The target is a glutathione S-transferase from Rhodanobacteraceae.

Target sequence: MKLYVSLTSPFARKVRVGVAEKGLAERIEQIVVDPWNDDGTLTAANPLSQVPALQLDDGLALTDSNTILGWLDRAFPQPSLWPHDPQARTHAEAIAALAQTLLEYTVFLVIEGRRPAETRSAPLIERRTQGILRGVAALETRFHASTGHFHADSIGVACALAYLDFRQPQLDWRAQAPKLAEWSAWAARRASMRDTAPPPA

Starting minibinder sequence: MPEVYLPYTKEQKEKIENDPDSVYDIYKNHPKFQEFRKKAQTEGGYIPGYYDLEFLDDGTIKITPDESYKLN

The predicted pose of the binder on its target:
């Protein structure tokens, strides 16, 4: 199996962390690509030019980080990326969805920031920034920051908070989220998170 | 604190040790486990599905809620 990644994509990082947490690093070849300067390698596997993409041994390509994590969890069920209890699963899925949207909002701000300054939308930047702050506040109250497990919601939250630090260092999310700040520091010390941290900007 | 004691086989112990989340699959239809889950949620304020597990010498597993998943 081949996993197409970039080293700065937070969605690719979620899958790389999941691969590491399942002990699958030797089963899955990670191929580093640049979606913005692809030589045809990425588009041959994924015509939409997005990372992550997992190409299975039969040639089927899975795109979307959550779809890939779901497939990995079914194909290699131990350790589980989700609680098996359906009520715990629903709670974990709600948290993972919040984390996914935080990542999407942060990516929006990165892409908007690459446009010429005179073409940027101040109202959309403000809308996404306030959404991120409300989302972090919601995680502070709703995410139970346990160190007893590391499920797919844990992966999503850890990646989302680390990506804010990487791309939005001026945004002081820790002031409103002291429990998440402590947990994020713990999560960063896990081998899966350390080994997948993006290179310095 | 709610708790439950359930019998386990050697195969079940090995499965739980390799994947603690499998506890739900093993015991989901056991009336005592169903009652424990309900009490943990309704009386204790815990999210069901997050447990501390202890295998006892008498061939039972002690299951208690994970304190980090108390909703207040």
């Amino acid at each position: 199996m081949k996993l197409y990644v970039s080293l700065t994509s937070p969605f690719a990082r979620k899958v790389r962390v999941g691969v590491a947490e399942k002990g699958l690093a030797e089963r899955i070849e990670q191929i580093v690509v640049d979606p913005w300067n692809d030589d045809g390698t990425l588009t041959a596997a994924n015509p939409l030019s997005q990372v992550p993409a997992l190409q299975l041994d039969d040639g089927l390509a899975l795109t979307d980080s959550n779809t890939i994590l779901g497939w990995l969890d079914r194909a290699f069920p131990q350790p589980s990326l989700w609680p098996h209890d359906p009520q715990a699963r629903t709670h974990a899925e709600a948290i993972a969805a919040l984390a996914q949207t935080l990542l999407e909002y942060t990516v929006f701000l990165v892409i908007e920031g690459r446009r010429p300054a005179e073409t940027r939308s101040a109202p959309l930047i403000e809308r996404r920034t306030q959404g991120i702050l409300r989302g972090v506040a919601a995680l502070e109250t709703r995410f139970h920051a346990s160190t007893g497990h590391f499920h797919a919601d844990s992966i999503g939250v850890a990646c989302a908070l680390a990506y804010l630090d990487f791309r939005q260092p001026q945004l002081d999310w820790r002031a409103q989220a002291p429990k998440l700040a402590e947990w994020s520091a713990w999560a960063a010390r896990r081998a899966s998170m350390r080994d997948t941290a993006p290179p310095p900007a | 604190m709610p708790e439950v004691y359930l019998p386990y086989t050697k195969e079940q112990k090995e499965k739980i040790e390799n994947d603690p989340d499998s506890v739900y699959d093993i015991y989901k239809n056991h009336p005592k486990f169903q009652e424990f889950r309900k009490k943990a949620q309704t009386e204790g304020g815990y999210i069901p599905g997050y447990y501390d597990l202890e295998f006892l010498d008498d061939g039972t597993i002690k299951i208690t809620p994970d304190e980090s998943y108390k909703l207040n």

All structures and binding effects here are computed rather than measured, so they may be mistaken.

Is it true that D66E would leave binding to the target unaffected? No, binding is predicted to rise. In a binder loop, D66 only grazes the target's S146, whereas E66 forms a hydrogen bond with it. Glutamate keeps the negative charge and adds a methylene, which probably brings the carboxylate within reach of the serine. This variant replaces the starting design as the reference, the best design so far, on which the next mutation is made.

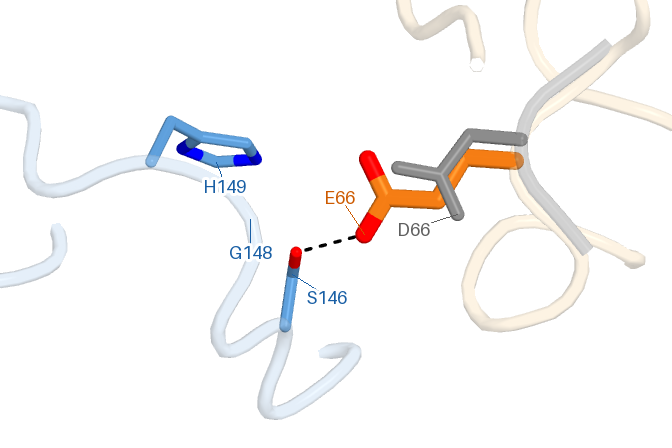
D66E beside the target's S146, G148 and H149, with the old side chain in gray, the new one in orange and target residues in blue. The close-ups each come from a single predicted structure, whose polar contacts are dashed; some don't hold up in repeat predictions, and the text doesn't count them.

What verdict describes the predicted binding consequence of Q41K? Decline. Q41, in the binder's third helix, has only marginal contact with the target's Q87. Lysine gains a hydrogen bond to Q87, but the binder's R37 loses its own. The two positive side chains may compete for one partner, so a new bond need not be a net gain. Q41 stays.

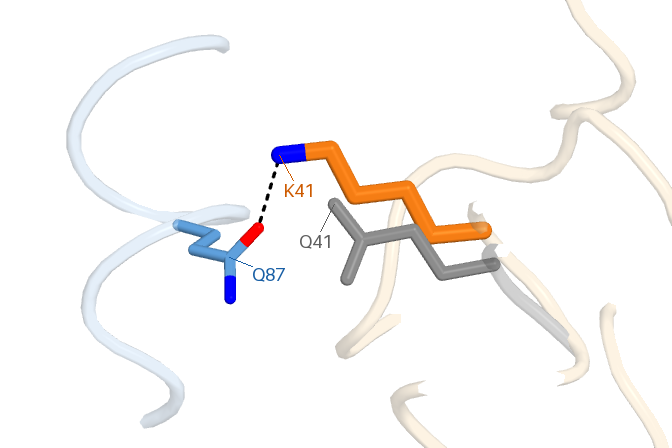
Q41K near the target's Q87.

If Y69H went into the binder, would the complex be more or less stable? Less stable, according to the prediction. The binder's loop residue Y69 lies against the target's H144, S146 and H149 and hydrogen-bonds to H149. Histidine still touches both target histidines and finds a hydrogen bond to the H144 backbone, but gives up the S146 contact and the bond to H149. The smaller ring seems to span this patch less well, and tyrosine is retained.

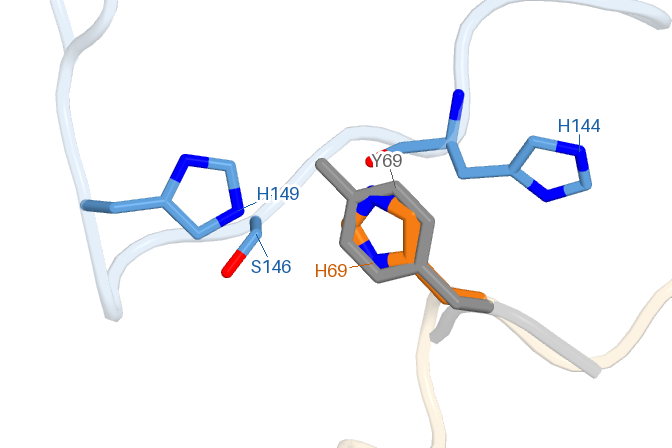
Y69H with the target's H144, S146 and H149.

What's the likely effect of D21Y? A predicted loss in binding, so the mutation is dropped. From the binder's second helix, D21 rests against the target's S80 and H84, with a backbone hydrogen bond to H84 and another hydrogen bond to H151. Tyrosine keeps these and extends its contacts to W82, P83 and H151. Elsewhere, however, the binder's Y50 loses contact with the target's H149, and Y69 loses its hydrogen bond to that residue. The bulky ring may disturb the neighbouring fit, and it also removes a negative charge from beside the histidines.

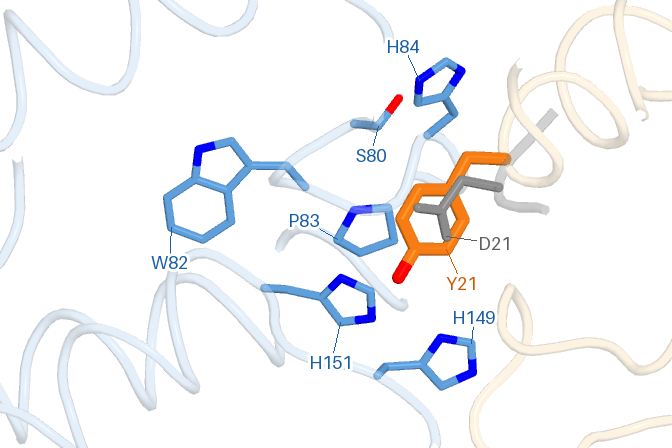
D21Y among the target's S80, W82, P83, H84, H149 and H151.

Does I47A make a better, worse or equivalent binder? Equivalent, as modelled. The binder's loop residue I47 leans on the target's H91 and H144, while alanine reaches only H144. Meanwhile, the binder's Y50 gains contact with the target's H151, and S68 trades its backbone hydrogen bond to the target's H144 for a hydrogen bond to S146. These adjustments may offset the lost hydrophobic bulk. The reference keeps I47.

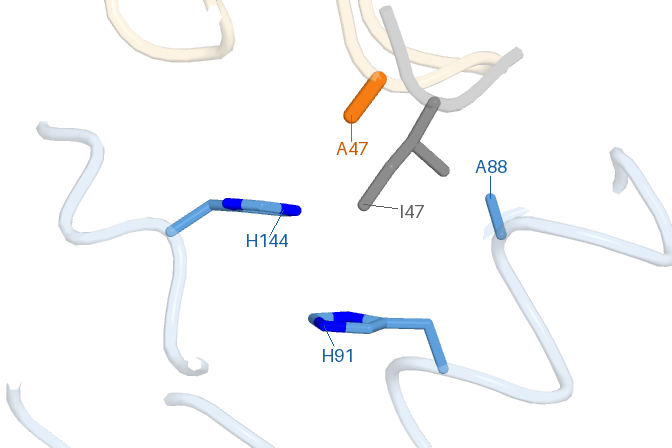
I47A near the target's A88, H91 and H144.

What outcome would L71M have on complex formation? It is predicted to leave complex formation essentially unaffected. L71, in the loop at the binder's C-terminus, just brushes the target's H144, and methionine makes no lasting contact. Exchanging hydrophobic side chains so far out on the rim probably matters little, and the mutation is not carried forward.

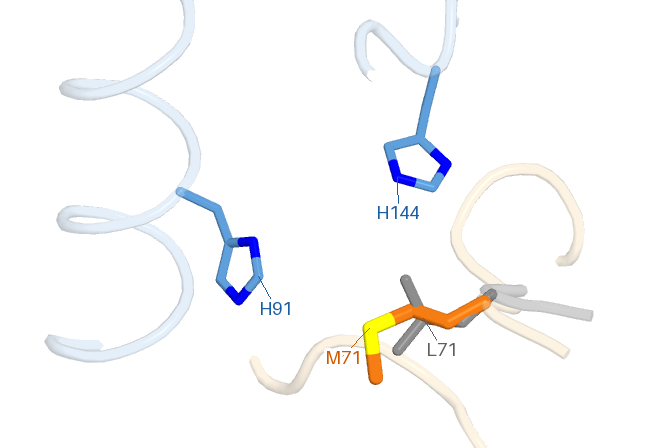
L71M near the target's H91 and H144.

Is it true that S68V would leave binding unaffected? Yes, predicted binding is about the same. The binder's loop residue S68 makes a backbone hydrogen bond to the target's H144, which valine replaces with a packing contact. The binder's P48 and Y51 gain hydrogen bonds to the target's A88 and D85, respectively, and Y50 now meets H144. In exchange, the binder's I47 and Y69 lose touch with H144, and Y69 also leaves S146. The branched side chain appears to reshuffle the interface without net benefit, so the reference is unchanged.

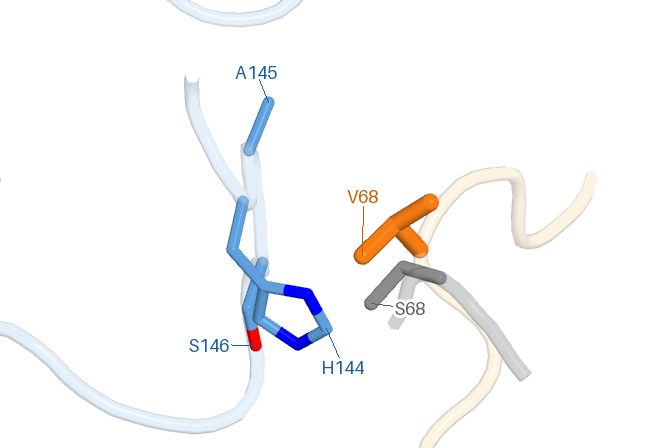
S68V beside the target's H144, A145 and S146.

What is the predicted binding consequence of Y50M? Decline. The binder's loop residue Y50 sits against the target's P83, A88 and H149 and hydrogen-bonds to the A88 backbone. Methionine keeps P83 and H149 and reaches H151, but loses A88 altogether. The binder's Y69 also comes away from the target's S146 and H149. A rigid ring with a hydroxyl probably both anchors this loop and helps position Y69, which a flexible thioether does poorly. Y50 remains.

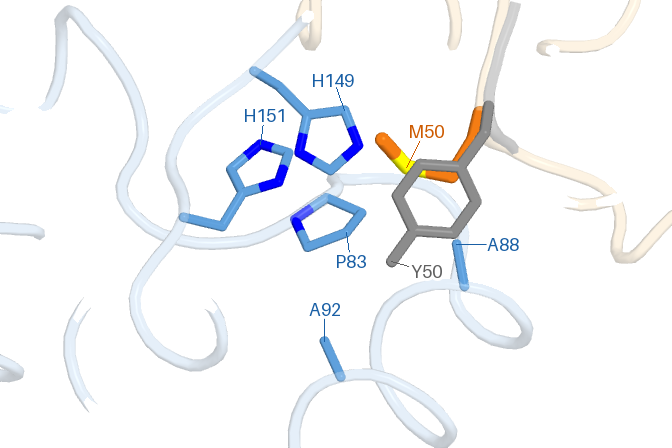
Y50M with the target's P83, A88, A92, H149 and H151.

With E66K in the binder, would the complex be more or less stable? It is computed to be less stable. The hydrogen bond from the binder's E66 to the target's S146 dwindles to a glancing contact, and a new bond from the binder's Y69 to the target's H144 backbone does not make up for it. Lysine is long enough, so the position seems to need a carboxylate as well as reach. The reference keeps E66.

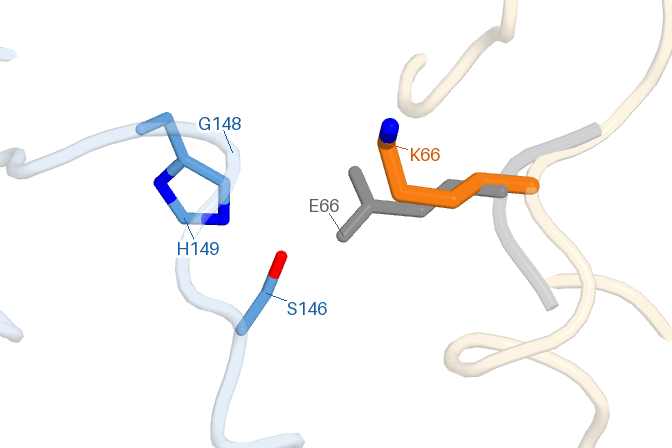
E66K beside the target's S146, G148 and H149.

What's the likely effect of D21V? Likely a loss in binding, by the prediction. Valine touches the target's P83 and H84, but lacks aspartate's contact with S80 and its hydrogen bonds to H84 and H151. The binder's R37 also loses its hydrogen bond to the target's Q87. A nonpolar side chain appears to be a poor substitute in this polar setting, and the variant is set aside.

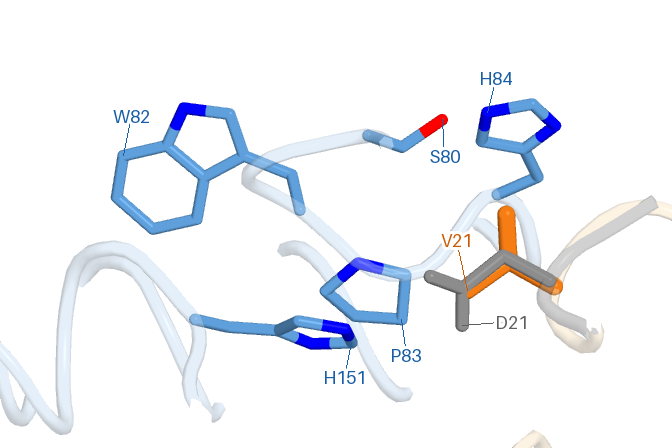
D21V among the target's S80, W82, P83, H84 and H151.

Would L71Q give a better binder, a worse one or an equivalent one? An equivalent one is predicted. Like methionine, glutamine gives up leucine's faint contact with the target's H144 and finds no stable partner. With polar and nonpolar replacements both neutral, binder position 71 seems to contribute little. Leucine stays.

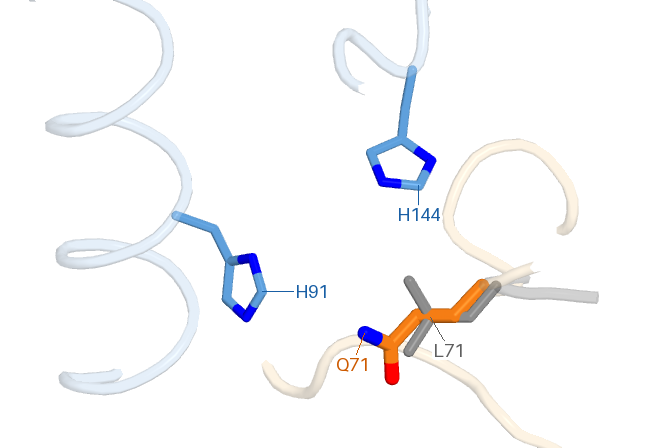
L71Q near the target's H91 and H144.

How would Y24W affect complex formation? Complex formation is predicted to be favoured. In the binder's second helix, tyrosine and tryptophan both lie against the target's H84, D85 and P86, so the contacts alone do not explain the gain. The broader indole ring may cover this stretch more fully, and proline is often a good partner for an aromatic face. The variant, carrying D66E/Y24W, becomes the reference.

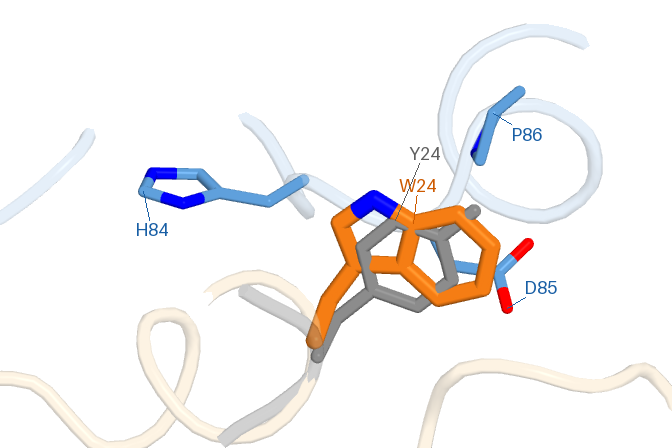
Y24W against the target's H84, D85 and P86.

Is it true that D25E would leave binding unaffected? No, binding is expected to drop. D25, also in the binder's second helix, both touches and hydrogen-bonds to the target's H84. Glutamate keeps the contact but loses the bond. The extra methylene that helps at position 66 probably carries the carboxylate out of position here, so D25 is kept.

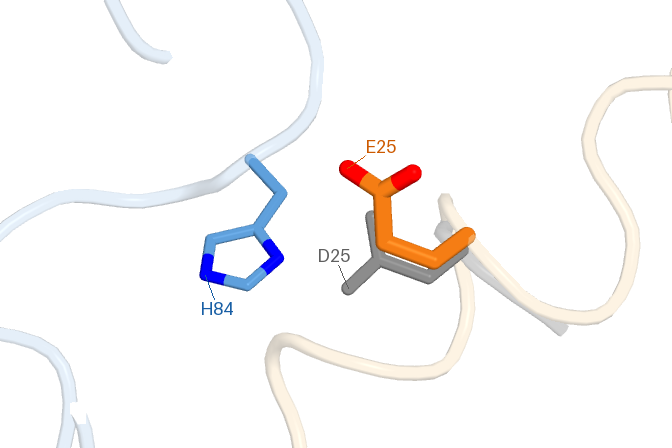
D25E beside the target's H84.

Which verdict sums up the predicted binding consequence of R37D? Decline, and a large one. From the binder's third helix, R37 forms a salt bridge with the target's D85. Aspartate puts a negative charge next to that carboxylate, presumably turning attraction into repulsion. The binder's D19 gains contacts with the target's P79 and the S80 backbone, and W24 hydrogen-bonds to D85, but these do not compensate. Arginine stays.

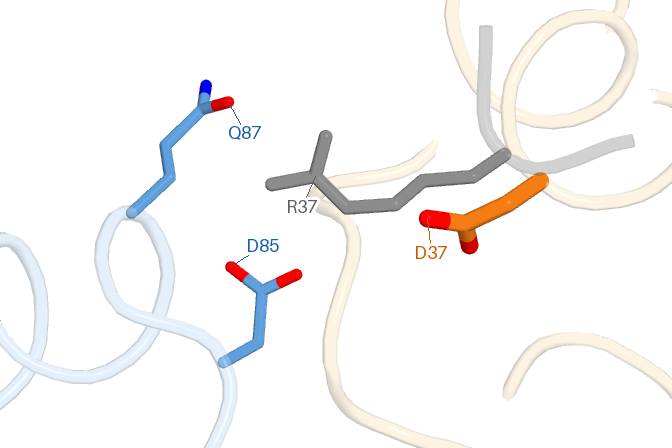
R37D near the target's D85 and Q87.

If S68A went into the binder, would the complex be more or less stable? More stable, in the prediction. Alanine preserves the backbone hydrogen bond to the target's H144 and adds a packing contact with S146. The serine hydroxyl thus appears dispensable, and a methyl group seems small enough to fit without the rearrangement seen with valine. This variant is the new reference.

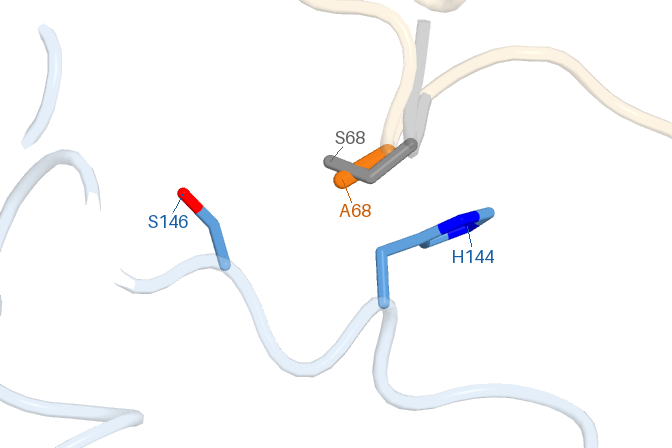
S68A beside the target's H144 and S146.

What's the likely effect of D21L? A large predicted loss in binding, so it is not adopted. Leucine touches the target's S80, P83 and H151, but loses H84 entirely, along with the hydrogen bond to H151. New contacts from the binder's D19 to the target's P79 and S80 do not rescue it. Tyrosine, valine and leucine all fare worse than aspartate, which suggests that this histidine-flanked site prefers a small, negatively charged side chain to added hydrophobic surface.

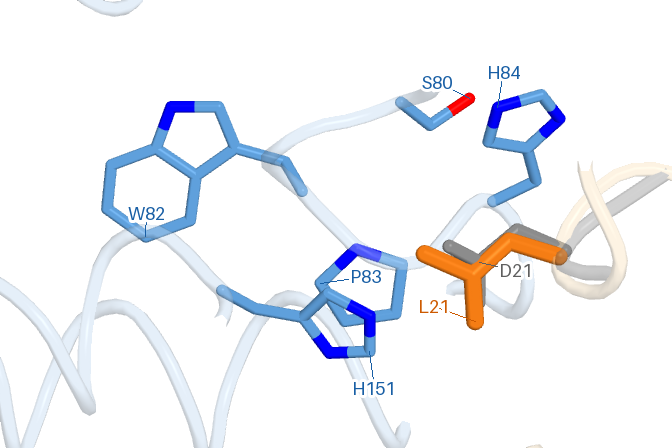
D21L among the target's S80, W82, P83, H84 and H151.

The best design overall carries Y24W/D66E/S68A. It has a confidently modelled interface and is predicted to bind far better than the starting design.

Final sequence: MPEVYLPYTKEQKEKIENDPDSVWDIYKNHPKFQEFRKKAQTEGGYIPGYYDLEFLDDGTIKITPEEAYKLN

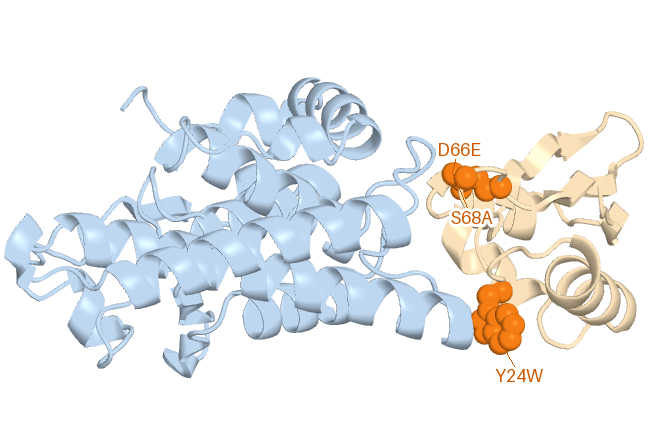
The final complex, with the target in pale blue, the binder in pale orange and the side chains that differ from the start as orange spheres.

Around the target's S80 to Q87 and nearby H151, the predictions favour aspartates at binder positions 21 and 25 to hydrogen-bond with the histidines, tryptophan at 24 to cover H84 to P86, and arginine at 37 to pair with D85. Toward the target's H144 to H149, they favour tyrosines at binder positions 50 and 69, glutamate at 66 to reach S146, and a small alanine at 68 that preserves the backbone bond to H144. Binder positions 47 and 71 tolerate the replacements tried.

The predictions argue most strongly against a negative charge at binder position 37 and leucine at 21. They also disfavour valine or tyrosine at 21, a longer acid at 25, lysine at 41 or 66, methionine at 50 and histidine at 69. A new contact is worth judging together with whatever the neighbouring residues lose.